# Editing an antibody Fv against a DUF3887 protein

Target, a DUF3887 domain-containing protein from Gammaproteobacteria: MNGNNDHRADYFGCYGQTTEDALGQLLWVVEQALMAHESGDYQALRAVITDSLAGKITPAGFQRAHETLAPELGRQVSKRLLGALNRGGNPRLLFVARYEGAQDDILISVTFSNHTYPPLIDELWIE

Starting Fv: VH: QVQLQESGPGLVKPSQTLSLTCSFSGFSLFIDDIYLGWIRQPSGKGLEWLAYIIEGEVPVYNPSLKSRLTISKDTSKNQVSLKITSVTAADTAVYFCARVEYLYFDYWGQGTLVTVSS VL: DIQMTQSTSSLSASVGDRVTITCRASQRIGKYLAWYQQKPGKAVKLLIYYADSLDSGVPSRFSGSGSGTDYTLTISSLQQEDFATYFCQQSRFQELTFGQGTKLEIK

This is the structural model for those sequences.
Amino acid sequence: MNGNNDHRADYFGCYGQTTEDALGQLLWVVEQALMAHESGDYQALRAVITDSLAGKITPAGFQRAHETLAPELGRQVSKRLLGALNRGGNPRLLFVARYEGAQDDILISVTFSNHTYPPLIDELWIE
Amino acid sequence: QVQLQESGPGLVKPSQTLSLTCSFSGFSLFIDDIYLGWIRQPSGKGLEWLAYIIEGEVPVYNPSLKSRLTISKDTSKNQVSLKITSVTAADTAVYFCARVEYLYFDYWGQGTLVTVSS
Amino acid sequence: DIQMTQSTSSLSASVGDRVTITCRASQRIGKYLAWYQQKPGKAVKLLIYYADSLDSGVPSRFSGSGSGTDYTLTISSLQQEDFATYFCQQSRFQELTFGQGTKLEIK
């Protein structure tokens, strides 16, 4: 990684002056969402997602999904950032994760709304 | 066994740069979704977070101090370093490094006292 | 900027007492709150994470509660080794902030 690259990415525009500043904010929110998801804590998840996503993920639906998946997956063992994508002006982060109960690598995809501050998650996919 | 050990100069003159190193063992940084951060405590006062370095070696700084702080990983060692430029007496404190797992500081070093004095 | 306030700076209690330490956030932080114990000459120890989850190895007499802006750490039956300073810390925002601390003194 060479120095003096352009420090601003268009799809990170409202989150910081440099890509590193923006990623720090976004990565911290990912950790909050993943902790809420692993704990089955809808209120904590709701605090970091957009109204649009909250309309798709209801408390009852979230609880049922958690009760189904948590025993199978177990605890997250590790997570690694694969990269960041521009998805229609919204930042999308991709991670590979490993869980205690899964042999396969798990893809985590998190898309942020570029219209909120502090950052809020607009799409969350764990597969 | 997780261990964290701070190393610093003890005494630094005003206007100089304070350099601190955290040596760690018993875990792998960034591979196990684990990060390191720095916290300080002036005598008889509360804790102040300074910085942490997260996944992808991304630095995150306390905004009130950001212009004076640099956190970095030593690529050849199990060490994370912090530099604070242009120090004053207000920077006199015990400096801790601590491991971050899942948004919280789950292991802390013993701390190292740094005094800024003429 | 999130301020964490521990309104009581010092608290005296006797062994066996039930002790409650409070922490207030200047805005809603959900369950993204931790409690730490600091003893002179010792490393700081994480007690409670996620507002109410005990860290491994922490005695069950410690408990945490809260989920909005008001949080408590409770020690159900105070022991001699619990003499320490207790700090709360929010982790909802990347700009981490700690409460000022509450020093628990044994009468």

The site combined a helical face, including Trp28, Glu31, Gln32, Met35 and Glu38, with a loop and strand running from Arg75 to Leu81. Binder residues are marked HC (heavy chain) or LC (light chain), and unmarked residues are the target's. Numbering is sequential along each chain and follows no antibody scheme.

All structures were computed models, and all binding outcomes were predictions drawn from them, not measurements. Each trial was compared with the reference, the best design up to that point, initially the starting Fv.

## Trial 1: HC V58K + LC K31Y

The predicted effect of HC V58K + LC K31Y, judged against the reference, was a large reduction in binding. HC Val58 in CDR-H2 had rested against Glu20, while LC Lys31 in CDR-L1 had only grazed Asp41. A lysine near Glu20 might seem complementary, but it replaced a compact nonpolar group, and the LC edit removed a positive charge near an acid. The variant could not be placed reliably, so the cause remained open. Both edits were dropped.

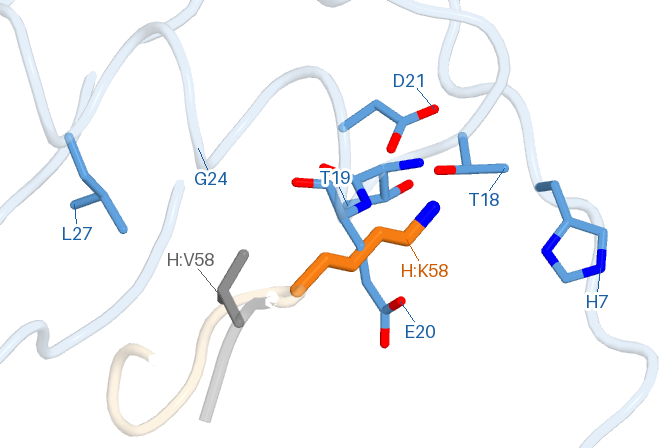
HC V58K laid onto the earlier design's pose near target Glu20, Asp21 and Leu27, with the old side chain gray, the new one orange and target residues blue. Here and below, any dashes link polar atoms that lie close in one sampled model; only those that persist from model to model count as bonds in the text.

## Trial 2: HC L103S

With HC L103S, binding was predicted to be poorer. HC Leu103 in CDR-H3 had lain against Trp28, Glu31 and Gln32. No dependable pose emerged, but a small polar serine would plausibly cover the tryptophan ring less well. The reference stood.

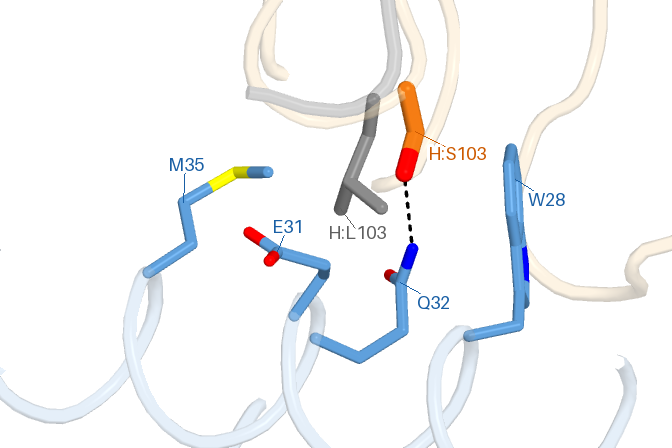
HC L103S beside target Trp28, Glu31, Gln32 and Met35.

## Trial 3: HC Y52V

The computed binding call for HC Y52V was a loss. HC Tyr52 in CDR-H2 had also contacted Trp28. Valine is hydrophobic but short, and probably could not replace the broad aromatic surface, although the variant's placement was too uncertain to confirm this. The tyrosine stayed.

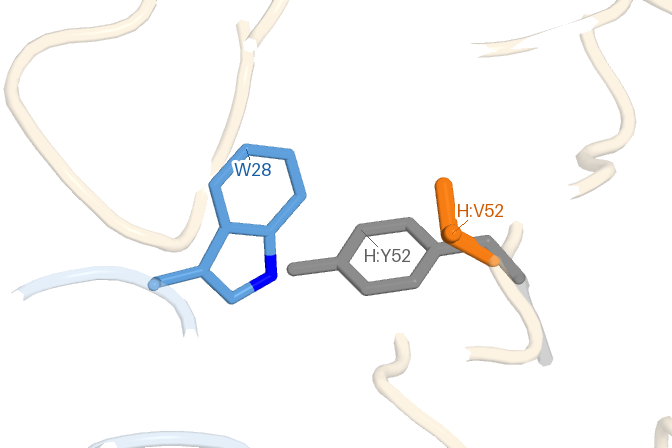
HC Y52V beside target Trp28.

## Trial 4: LC R92L + LC Q94H

Variant LC R92L + LC Q94H, modelled against the target, showed a large loss in affinity. In CDR-L3, LC Arg92 had hydrogen-bonded to Gln32 and the Ala47 backbone. LC Gln94 had bonded to the Gln25 backbone and leaned on Gln25 and Trp28. Leucine's side chain cannot hydrogen-bond, and histidine presents its polar atoms differently from glutamine. Either could have mattered, and there was no trustworthy complex to inspect. Neither edit was kept.

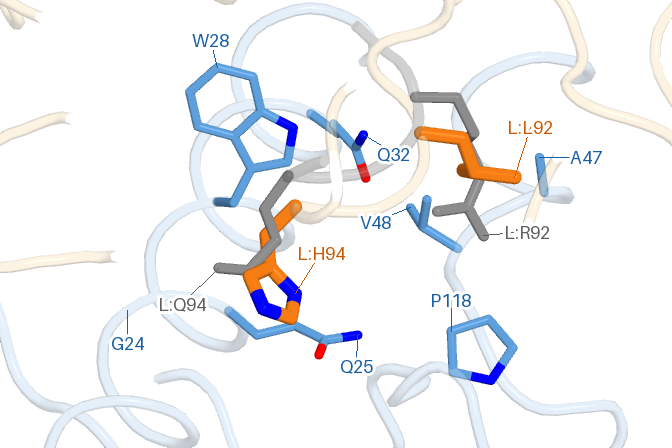
LC R92L + LC Q94H near target Gln25, Trp28, Gln32 and Ala47.

## Trial 5: HC Y102D

For HC Y102D, binding was expected to be far weaker than the reference's. HC Tyr102 in CDR-H3 had covered Met35 and Glu38 and hydrogen-bonded to the latter. The new contacts were unresolved, but aspartate probably gave up that packing while bringing a negative charge to an acidic patch. The edit was discarded.

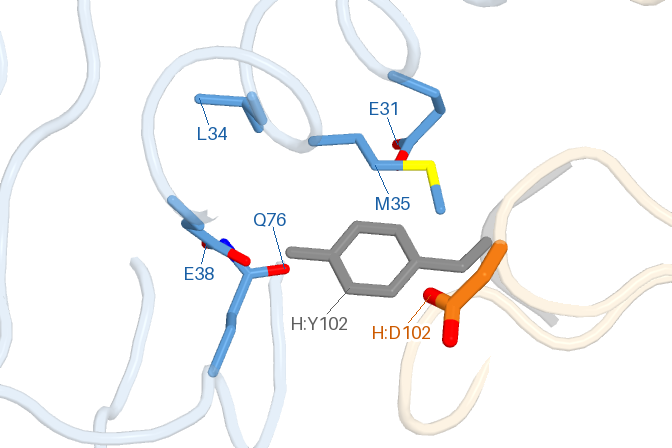
HC Y102D among target Glu31, Leu34, Met35, Glu38 and Gln76.

## Trial 6: HC L103N

Predicted affinity for HC L103N was compromised. Asparagine is close to leucine in size, so polarity seemed a likelier problem than volume where HC Leu103 had met Trp28, Glu31 and Gln32. That reading agreed with the serine result, though no reliable pose supported it. The starting Fv remained the reference.

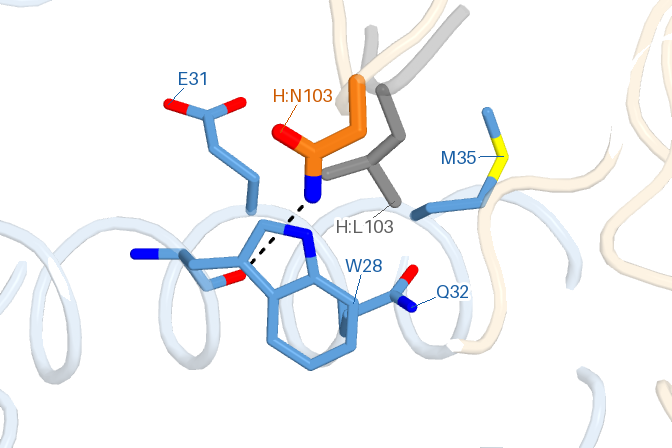
HC L103N beside target Trp28, Glu31, Gln32 and Met35.

## Trial 7: HC P59T + HC L103F

The modelled effect of HC P59T + HC L103F on binding was a large reduction. HC Pro59 in CDR-H2 had made only glancing contact with Glu20, whereas HC Leu103 sat directly on the helical face. Phenylalanine may have crowded that space, or losing proline may have loosened CDR-H2. With paired edits and no convincing pose, these explanations could not be separated. Both edits were set aside.

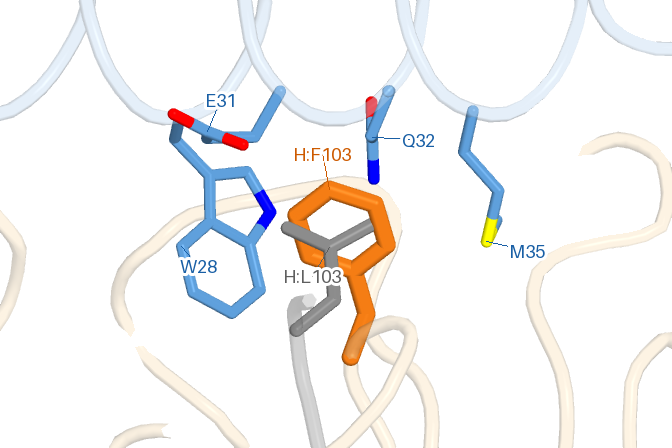
HC L103F beside target Trp28, Glu31, Gln32 and Met35.

## Trial 8: HC E101F + HC L103G

With HC E101F + HC L103G, both in CDR-H3, binding was predicted to be better. HC Glu101 had brushed Arg75, and HC Phe101 lightly touched Arg75 and Gln76. HC Gly103 gave up the leucine's packing and only skimmed Trp28. These direct contacts did not explain the gain.

Elsewhere, HC Tyr102 settled against Glu31 and HC Tyr35 gained a hydrogen bond to Lys79. HC Asp33 picked up contact with Arg80 and lost both its unfavorable closeness to Glu31 and its salt bridge with Lys79. A backbone hydrogen bond from LC Ser91 to Trp28 also disappeared. The pattern suggested that the Fv had reseated. Both edits entered the reference.

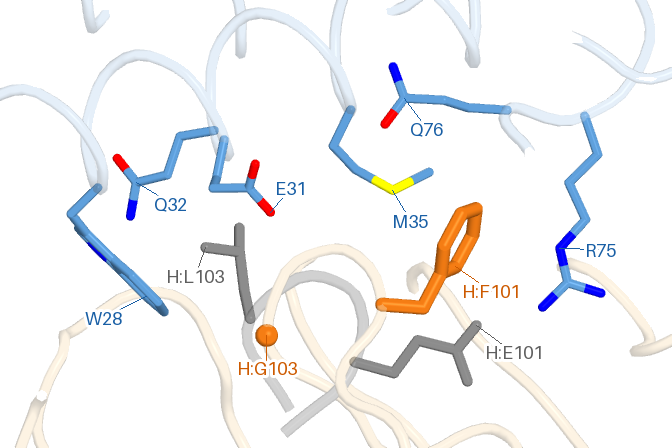
HC E101F + HC L103G near target Trp28, Glu31, Arg75 and Gln76.

## Trial 9: HC Y102S

The predicted binding call for HC Y102S was a large loss. In the new reference, HC Tyr102 spanned Glu31, Leu34, Met35 and Glu38, with hydrogen bonds to Glu38 and Gln76. The serine variant had no well-defined pose. Since serine is uncharged and has a hydroxyl of its own, the missing ring and its reach were the likely problem shared with aspartate. The tyrosine was retained.

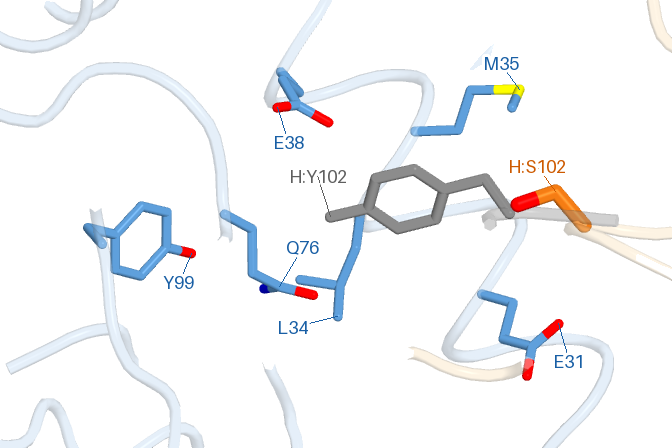
HC Y102S among target Glu31, Leu34, Met35, Glu38 and Gln76.

## Trial 10: HC I54F + LC R92K

Variant HC I54F + LC R92K showed a gain in computed affinity. HC Ile54 in CDR-H2 had rested on Leu27, and HC Phe54 extended that contact to Trp28 and Glu31. LC Lys92 kept the arginine's backbone hydrogen bonds to Trp28 and Gln32 but lost its side-chain bond to Gln32. HC Tyr104 also came away from Met35. The wider aromatic contact plausibly outweighed these losses, although neither edit was tested alone. Both were carried forward.

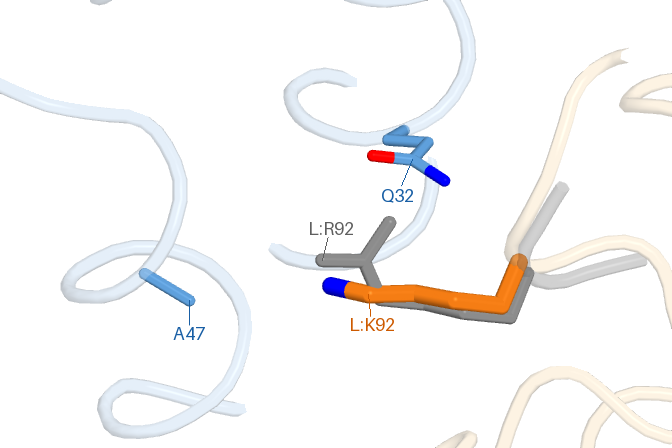
LC R92K near target Gln32 and Ala47.

## Trial 11: HC Y102R + LC Q94T

For HC Y102R + LC Q94T, expected binding was far weaker than the reference's. HC Tyr102 had held its earlier contacts plus a hydrogen bond from its backbone to Glu31. LC Gln94 had touched Trp28 and bonded to the Gly24 backbone. The variant could not be positioned with confidence. Arginine's charge might suit the nearby glutamates, but it probably could not reproduce the ring's fit over Leu34 and Met35. The shorter threonine may also have contributed. The reference was unchanged.

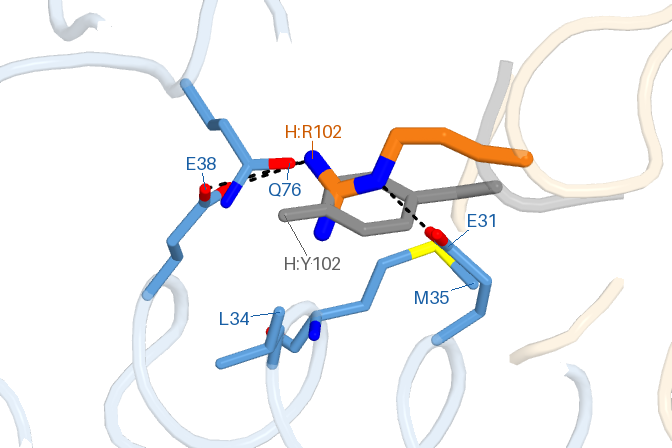
HC Y102R among target Glu31, Leu34, Met35, Glu38 and Gln76.

## Trial 12: HC L29I + HC E55D

Predicted affinity for HC L29I + HC E55D was essentially unaltered. HC Leu29 in CDR-H1 had contacted Ser78, while the isoleucine found no lasting partner. In CDR-H2, shortening HC Glu55 removed a salt bridge with Lys79 but also a close approach to the like-charged Glu31. HC Asp55 lay against Arg80 and Leu81 and hydrogen-bonded to the Leu81 backbone. Gains and losses may have cancelled, and neither edit was adopted.

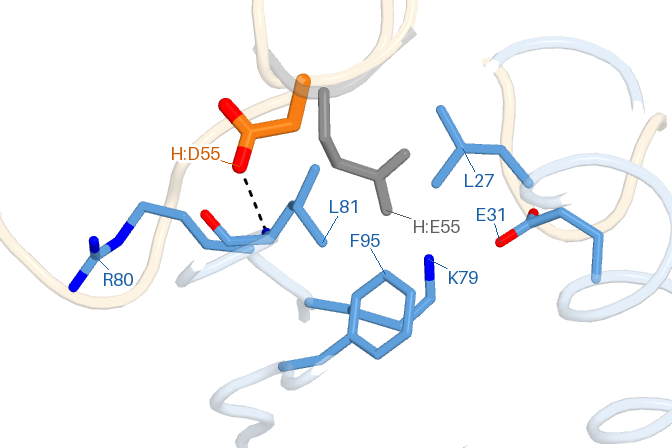
HC E55D near target Glu31, Lys79, Arg80 and Leu81.

## Trial 13: HC F101M

The predicted effect of HC F101M on binding was an improvement. HC Phe101 had only skirted Arg75 and Gln76, whereas HC Met101 packed against Val77 in the strand. The flexible, unbranched side chain apparently reached a nonpolar surface that the rigid ring had missed. This variant became the reference.

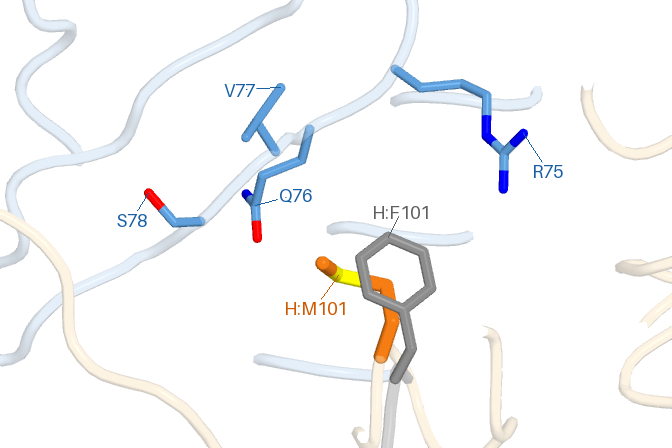
HC F101M beside target Arg75, Gln76, Val77 and Ser78.

## Trial 14: HC G103L

With HC G103L, which restored the starting residue, binding was predicted to be poorer. The leucine regained contact with Trp28 and Glu31, but HC Tyr102 lost its packing against Glu31. Hydrogen bonds from HC Arg99 to the Val77 backbone and from LC Tyr49 to Arg75 were lost too.

This isolated the benefit of glycine in this background. Leucine had outranked serine and asparagine, so smaller was not simply better. A side chain here may hinder the seating of CDR-H3, a cost that leucine partly repays through nonpolar contact and glycine avoids. HC Gly103 stayed.

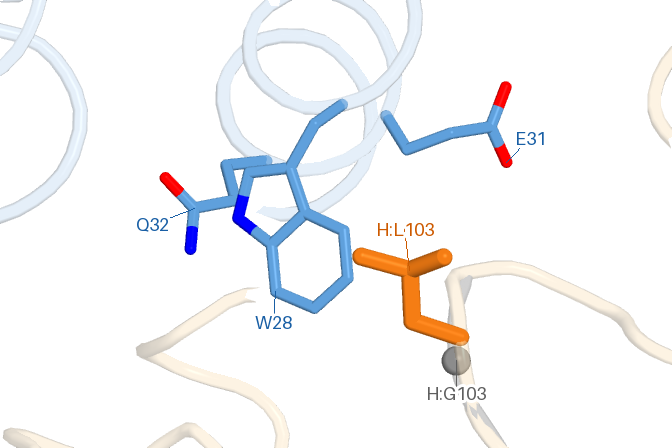
HC G103L beside target Trp28, Glu31 and Gln32.

## Final design: HC I54F + HC E101M + HC L103G + LC R92K

The best design came from trial 13. Its predicted binding was far better than the starting Fv's, and its interface was modelled with moderate confidence.

Final Fv: VH: QVQLQESGPGLVKPSQTLSLTCSFSGFSLFIDDIYLGWIRQPSGKGLEWLAYIFEGEVPVYNPSLKSRLTISKDTSKNQVSLKITSVTAADTAVYFCARVMYGYFDYWGQGTLVTVSS VL: DIQMTQSTSSLSASVGDRVTITCRASQRIGKYLAWYQQKPGKAVKLLIYYADSLDSGVPSRFSGSGSGTDYTLTISSLQQEDFATYFCQQSKFQELTFGQGTKLEIK

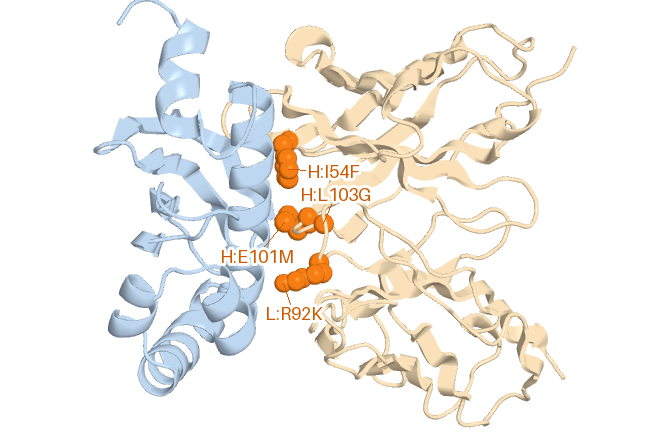
The whole final complex, with the target pale blue, the binder pale orange and side chains that differ from the start as orange spheres.

## What the predictions favored

On the helical face, the predictions favored aromatic side chains. HC Tyr102 covered Glu31, Leu34 and Met35 while bonding to Glu38 and Gln76, and every variant lacking it fared far worse. HC Tyr52 met Trp28, as did HC Phe54, which arrived in a paired edit. Within CDR-H3, the preferred combination was a flexible hydrophobic methionine at HC 101, reaching Val77, and glycine at HC 103.

Polar contacts surrounded this core. LC Lys92 bonded through its backbone to Trp28 and Gln32, and LC Gln94 bonded to the Gly24 backbone. LC Tyr32, LC Tyr50 and LC Tyr49 engaged Gln32, Asp41 and Arg75 respectively, though they were never varied. Either acidic residue appeared acceptable at HC 55.

The predictions disfavored small or charged replacements for HC Tyr102, valine at HC 52 and small polar residues at HC 103. Lysine at HC 58, phenylalanine at HC 103 and the leucine and histidine pair in CDR-L3 were also suspect, but were seen only in combined edits. More contact at a single position did not ensure better predicted binding when neighboring contacts were lost in exchange.